Mutating a Nanobody Against Barstar

The target is barstar, the barnase inhibitor, from Actinomycetes.

Target sequence: MDYLEIFKMARDRPRMLGLDGSFVAAAAFVNGCDAGNSWRLLDGFREWLATGLGDGANLSWQALVVRHSLSGGSPNSPAELVGEGENSVAVARLFELLEEFWEVRQKRSLAGIFAQYTKVFG

Starting nanobody, numbered sequentially along the chain: EVQLVESGGGVVQPGRSLRLSCAASGFDISFFVMHWVRQAPGKGLEWIGNIRPTGTTNYNPSLKSLVTISRDDSTNTLYLQMNSLRAEDTAIYYCARSLAEHEPKNYWGKGTLVTVSS

Co-folded model of the target and the binder:
Amino acid sequence: MDYLEIFKMARDRPRMLGLDGSFVAAAAFVNGCDAGNSWRLLDGFREWLATGLGDGANLSWQALVVRHSLSGGSPNSPAELVGEGENSVAVARLFELLEEFWEVRQKRSLAGIFAQYTKVFG
Amino acid sequence: EVQLVESGGGVVQPGRSLRLSCAASGFDISFFVMHWVRQAPGKGLEWIGNIRPTGTTNYNPSLKSLVTISRDDSTNTLYLQMNSLRAEDTAIYYCARSLAEHEPKNYWGKGTLVTVSS
């Protein structure tokens, strides 16, 4: 399964996958792909996101993506996104972060990601 | 603690070159997108370019022929090489960190001043 191509479709043509353009729908789709891969597709993603913020070690990756999406640190969760504008930004950020994440995991390894996480949160 | 410290600024004559450094501590720069941004007197922030964890660089198209961004992973240091400097390149130069190219940058250095003057 080529998840880079599937996620490009989810980003660019969400209706082809039954997605409505909301962050909640996009995140559920990604979560379902992870579940279909024994929860290994996103290994290290949450840790990498939290490391990037320097905060949120107790948050889900969905909440962390929302925090990465908007300047000012609000909203704090998917349920707090207001309107099409905030949802659109969060969806775009999700897929941008996923692409960068897989390059980092491939290049710097999962062990490297966990080492950075431990360095920050200890 | 995450820190970014820029250095290498100063007064330089037009037409000359200058290399700025950004020393990072508290994190490994090879795991993040690292950026250079400048602010000329009385102006807004101008993005210069970045280097991604993979080593791929992206530049502001208006500056692309004049600048080169590089990184030394062993010293945890980011560099900006600037060539053919002009008076309009006078600015405070900042380095900054993000996870992805287009997300808000969450850590910034204090900046280093470059003055291009005859």

All structures and binding outcomes here are computed predictions, not measurements.

1. V33T — predicted call: far worse than the template, meaning the best design so far, here the starting nanobody. Binder V33, in CDR1, only grazes target E100, yet the mutant has no reliable binding pose. Threonine swaps a methyl group for a hydroxyl, but so faint a contact does not explain the loss.

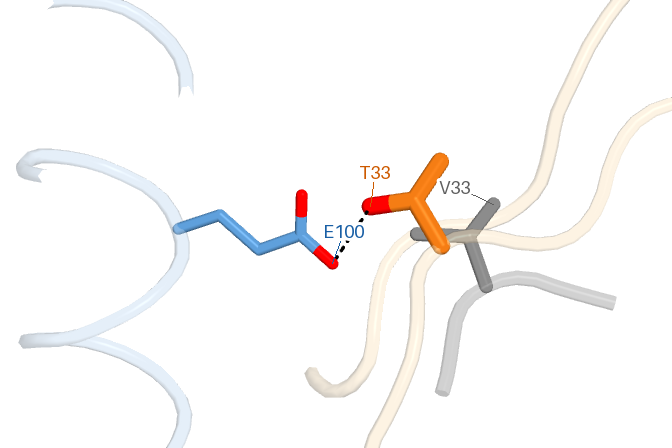
V33T beside target E100, with the old side chain gray, the new one orange and target residues blue. In every panel, a dashed line is a polar contact in that particular model; the text goes by what most predictions agree on, which may be fewer bonds.

2. Our model suggests that F27I/T54H severely hinders recognition of the target. In the template, F27 in CDR1 brushes target Q116 and K119, while T54 in CDR2 rests against target E103. The mutant cannot be placed with confidence, and the two effects cannot be separated.

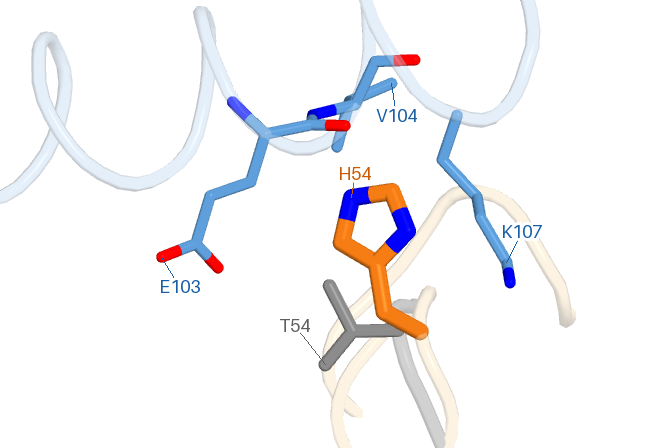
T54H overlaid on the template's pose, with target E103, V104 and K107.

3. Predicted binding by the L99Y mutant trails far behind that of the template. Binder L99, in CDR3, nestles among target W48, L49, G52, H68 and L97, a largely hydrophobic helical surface. Tyrosine yields no dependable pose, probably because its ring and hydroxyl are too bulky or polar for this site.

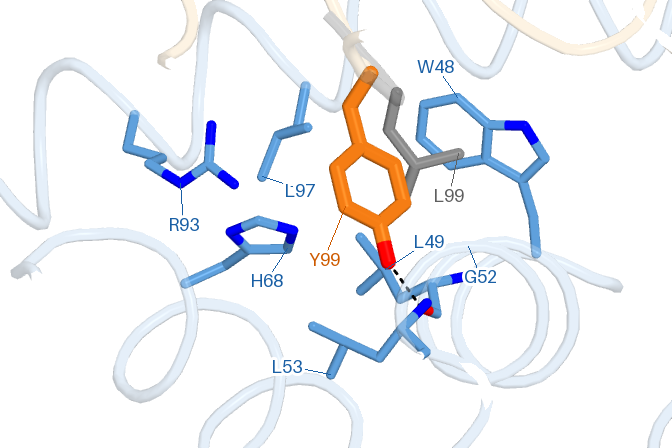
L99Y among target W48, L49, G52, L53, H68, R93 and L97.

4. Our model estimates that R52Y sharply diminishes binding. Binder R52, in CDR2, forms salt bridges with target E100 and E103. Tyrosine has no positive charge to offer this acidic pair, which plausibly explains why no convincing complex emerges.

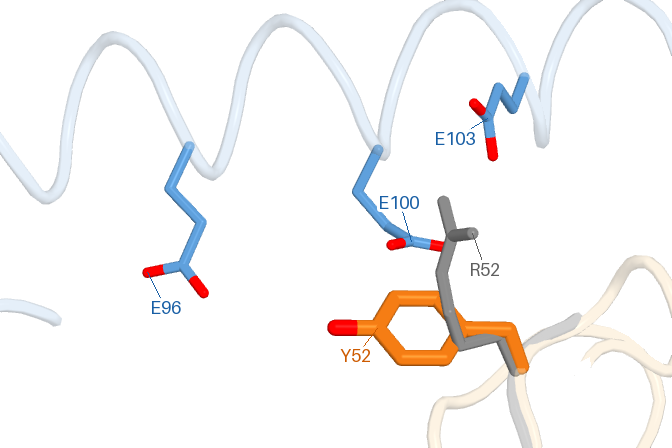
R52Y overlaid on the template's pose, with target E96, E100 and E103.

5. With R52N/P53R in place, the binder is predicted to underperform the template badly. Asparagine removes the charge behind the salt bridges, and arginine replaces a proline lying against target E100 and V104. The pose becomes uncertain, so an arginine one position along does not seem to substitute for binder R52.

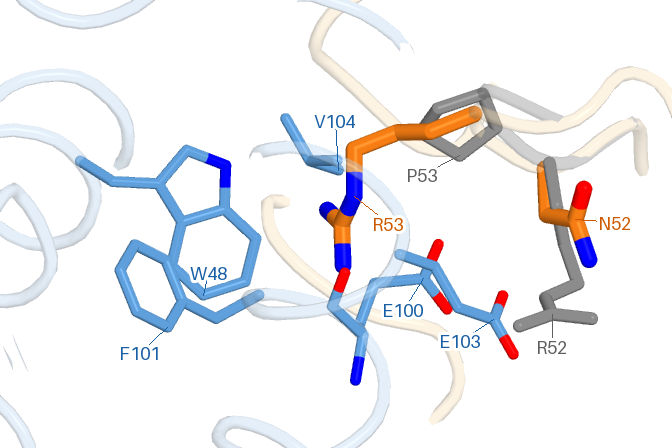
R52N/P53R overlaid on the template's pose, with target W48, E100, F101, E103 and V104.

6. S30D/L99F — predicted call: worse. In the template, S30 makes a backbone hydrogen bond to target R108 and L99 occupies the hydrophobic site; the mutant has no trustworthy pose. Phenylalanine lacks tyrosine's hydroxyl, so the ring itself may fit poorly, although S30D confounds the comparison.

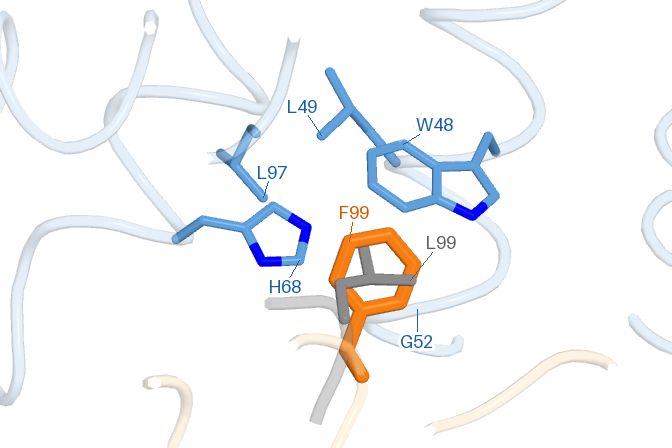
L99F among target W48, L49, G52, H68 and L97.

7. Our model suggests that D28H/A100N greatly hinders recognition. Binder D28 hydrogen-bonds through its backbone to target Q116, and binder A100 sits against target E96. One mutation removes a negative charge and the other enlarges a small side chain, so either could account for the lack of a settled pose.

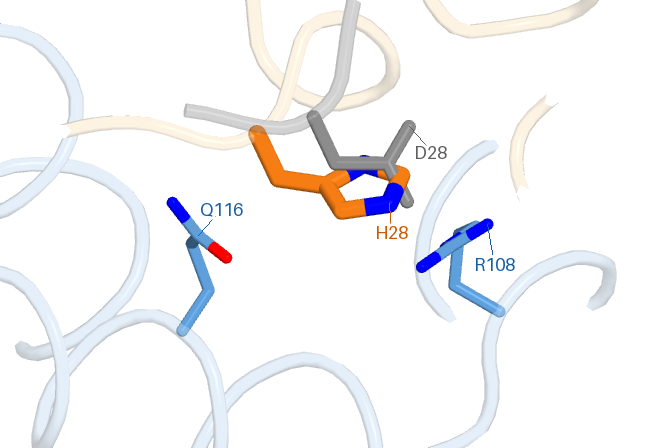
D28H with target R108 and Q116.

8. Computed binding by the D28T/L99Y mutant falls far short of the template's. Neither the backbone bond to target Q116 nor the packing around target W48 can be assessed, since the placement is unreliable. L99Y alone already causes a large loss, so we learn little about D28T.

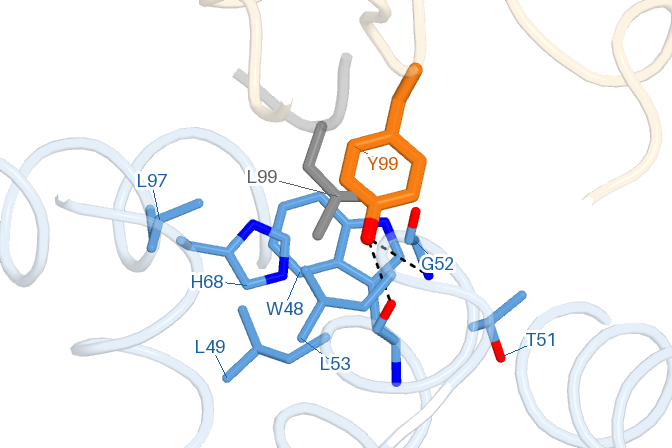
L99Y among target W48, L49, T51, G52, L53, H68 and L97.

9. Our model estimates that F27Y/A100G strongly diminishes binding. Tyrosine adds a hydroxyl at the fringe of the interface, while glycine removes the methyl group that meets target E96 and may loosen CDR3. No clear pose results, and either mutation could be responsible.

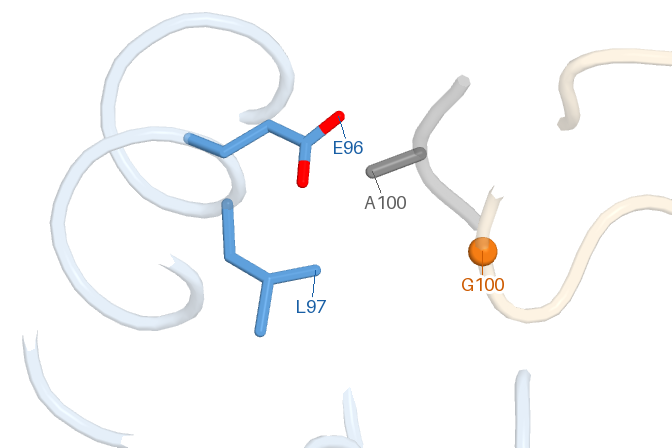
A100G overlaid on the template's pose, with target E96 and L97.

10. With E103A in place, the binder is expected to outbind the template. The binder's own E103, in CDR3, hydrogen-bonds to target H68 and leans on H68 and R93, whereas alanine only skims these residues and target E96. Elsewhere, binder H102 gains a hydrogen bond to target E96, binder P104 meets target H68, and the binder's F31 backbone bonds to target W48, though binder N106 loses its bond to target G52. Removing bulk and negative charge near target E96 may let the loop settle better. This mutant becomes the template.

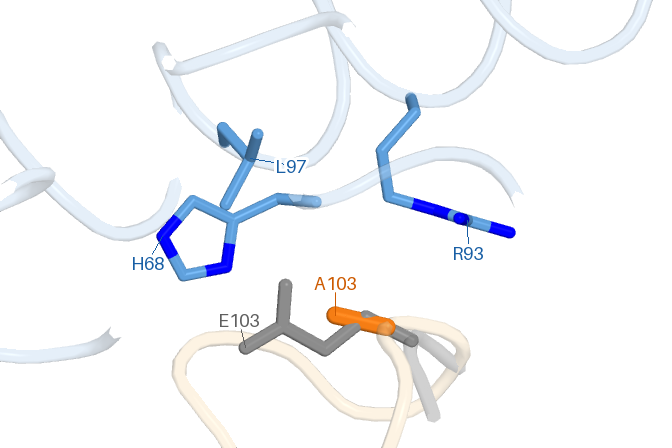
Binder mutation E103A with target H68, R93 and L97.

11. E101H — predicted call: no real difference. Both residues hydrogen-bond to target E96 through the backbone, which probably explains why the side chain matters little here. The template keeps E101.

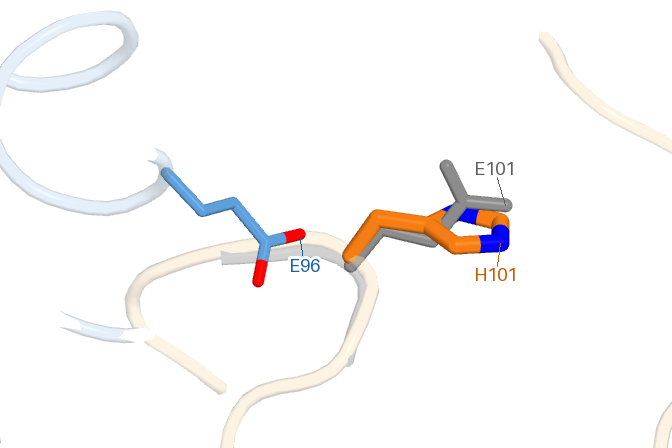
E101H beside target E96.

12. Our model suggests that F31Q severely hinders recognition. Binder F31, in CDR1, lies against target V104, R108, G112, I113 and Q116, and its backbone bonds to target W48. Polar, flexible glutamine presumably cannot replace the ring's broad nonpolar face, and no credible pose is found.

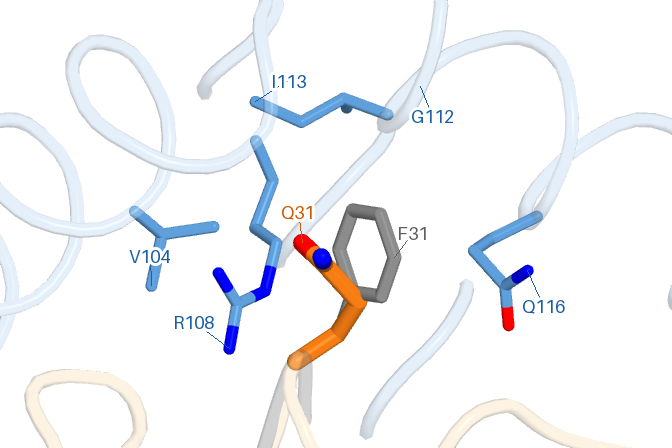
F31Q overlaid on the template's pose, with target V104, R108, G112, I113 and Q116.

13. Predicted binding by the L99Y mutant, now on the E103A background, trails the template's by a wide margin. Leucine still sits among target W48, L49, G52, H68 and L97, and tyrosine again leaves the pose in doubt. Trimming nearby binder residue 103 apparently does not help accommodate it.

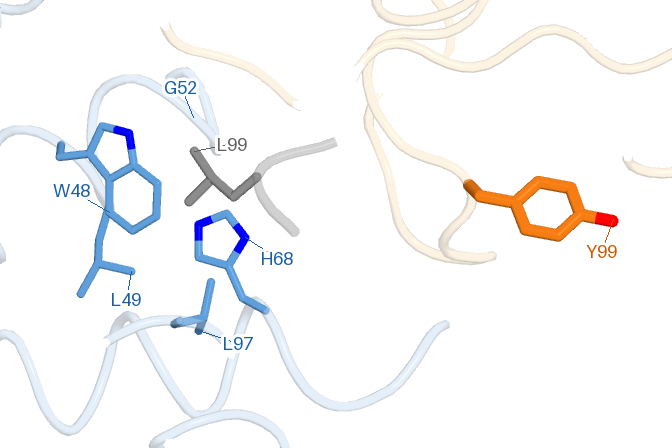
L99Y overlaid on the template's pose, with target W48, L49, G52, H68 and L97.

14. Our model estimates that P53A boosts binding. Alanine gives up proline's packing against target E100 and V104 but keeps the backbone hydrogen bond to target R108. The contacts do not explain the gain; perhaps CDR2 benefits from losing the constraint of the proline ring. P53A joins E103A in the template.

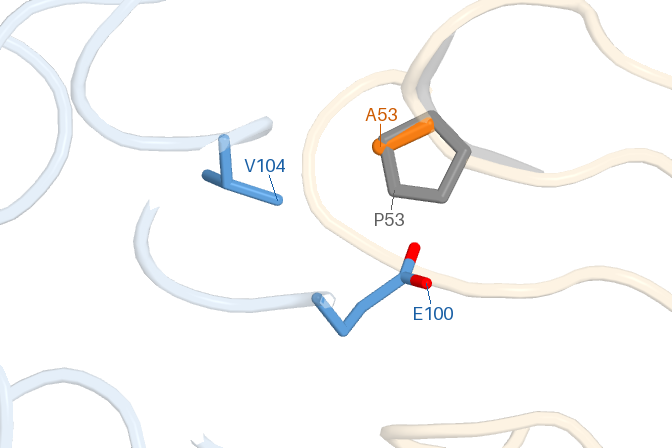
P53A with target E100 and V104.

15. With A100Q in place, the binder is predicted to fall far below the template. Alanine fits against target E96, whereas glutamine gives no reliable complex. This single mutation suggests that space is tight, consistent with the earlier A100N double mutant. The A100G double mutant cautions that smaller need not be better.

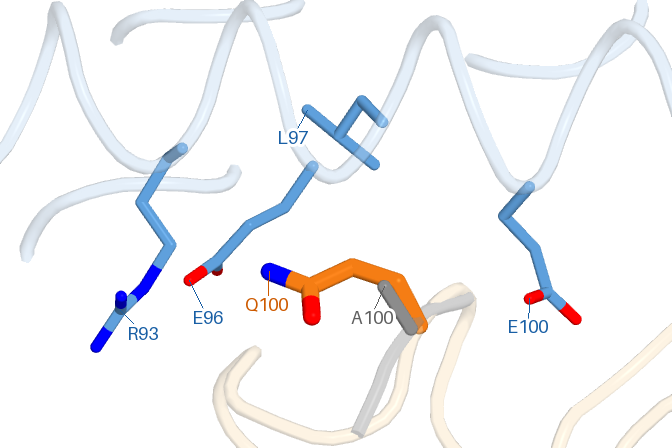
A100Q with target R93, E96, L97 and E100.

16. K105P — predicted call: worse. Neither residue makes lasting contact with the target, so proline probably acts by reshaping CDR3. Binder P104 loses its contact with target H68, while binder A103 gains packing against target R93 and binder N106 regains its bond to the target's G52 backbone. The template keeps K105.

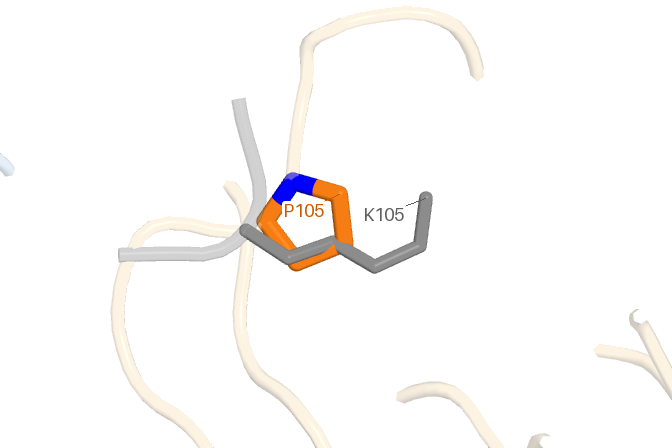
K105P, with no target residue near enough to draw.

17. Our model suggests that S30G/P104H enhances recognition. Glycine keeps the backbone bond to target R108 but gives up serine's side-chain bond and packing there. Where proline touches only target H68, binder H104 lies against target H68, G72 and L81, bonds backbone to backbone with H68, and hydrogen-bonds to the backbones of target L70, S71 and E80. Binder framework residues L45 and Y94 also reach target P75, and binder H102 meets target R93. Histidine can both donate and accept hydrogen bonds, which seems well suited to this target loop, but neither mutation is tested alone. Both enter the template.

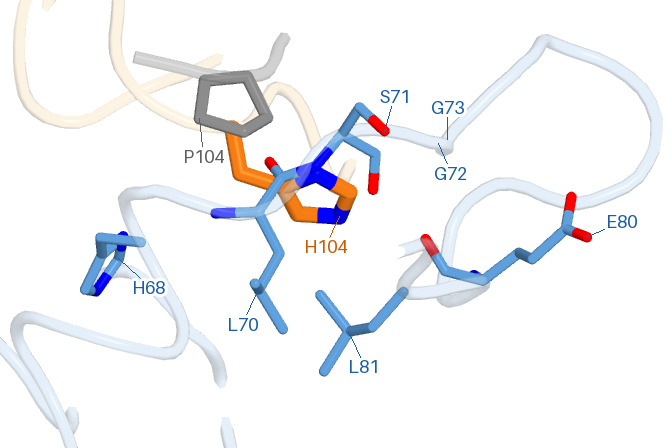
P104H with target H68, L70, S71, G72, G73, E80 and L81.

18. Modelled binding by the H102W mutant lags far behind the template's. Tryptophan still rests on target R93 and E96 and keeps the backbone bond to E96, but loses histidine's side-chain bond to E96 and backbone bond to R93. Binder L45 and Y94 leave target P75, and binder H104 shifts its packing from target H68 to S71. The larger ring seems both to break polar contacts and to displace neighbouring ones.

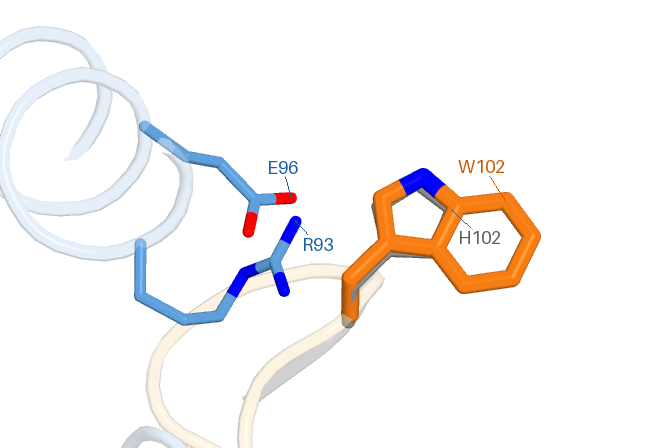
H102W with target R93 and E96.

19. Our model estimates that T54S leaves binding essentially unchanged. Serine preserves the packing against target E103 and the backbone bond to target K107, so threonine's methyl group appears dispensable. Binder R52 loses its salt bridge to target E103, perhaps offset by a backbone bond from binder A53 to target E100 and packing of binder A100 against target L97. The template keeps T54.

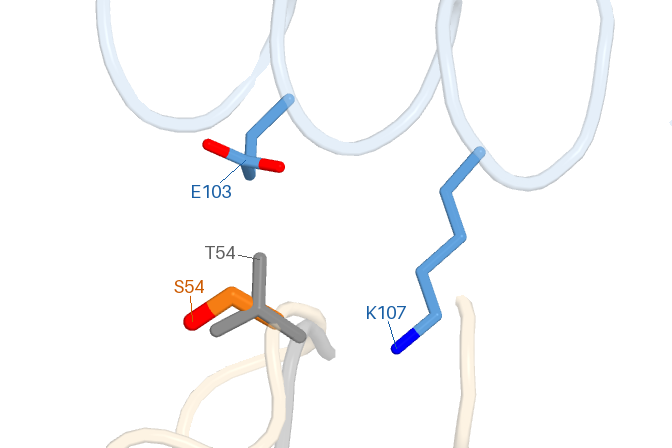
T54S with target E103 and K107.

The best design overall carries S30G/P53A/E103A/P104H. It has a confidently modelled interface and is predicted to bind far better than the starting nanobody.

Final sequence: EVQLVESGGGVVQPGRSLRLSCAASGFDIGFFVMHWVRQAPGKGLEWIGNIRATGTTNYNPSLKSLVTISRDDSTNTLYLQMNSLRAEDTAIYYCARSLAEHAHKNYWGKGTLVTVSS

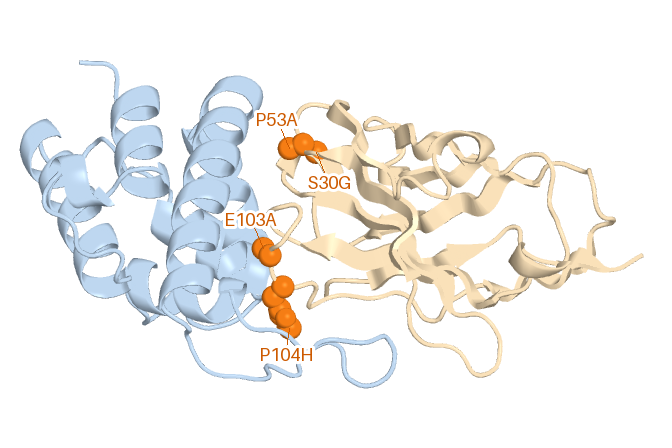
The final complex, with the target pale blue, the binder pale orange and side chains that differ from the start as orange spheres.

The predictions favor a binder with two hydrophobic anchors: phenylalanine at 31, against the target surface around V104 and I113, and leucine at 99, among target W48, L49 and L97. They also favor a positive arginine at binder position 52, facing target E100 and E103. A further salt bridge, from binder D73 to target R108, appears in both the starting and final models but is untested.

In CDR3, the predictions favor alanine at 100, histidine at 102 to bond with target E96, and alanine over glutamate at 103. Histidine at 104, reaching the backbone of the target loop, is favored together with glycine at 30, and alanine is preferred to proline at 53. Binder positions 54 and 101, which hydrogen-bond through their backbones, tolerate serine and histidine respectively. The changes to avoid, on these predictions, are an aromatic ring at 99, added bulk at 100 or 102, loss of the charge at 52, polar replacements at 31 or 33, and proline at 105.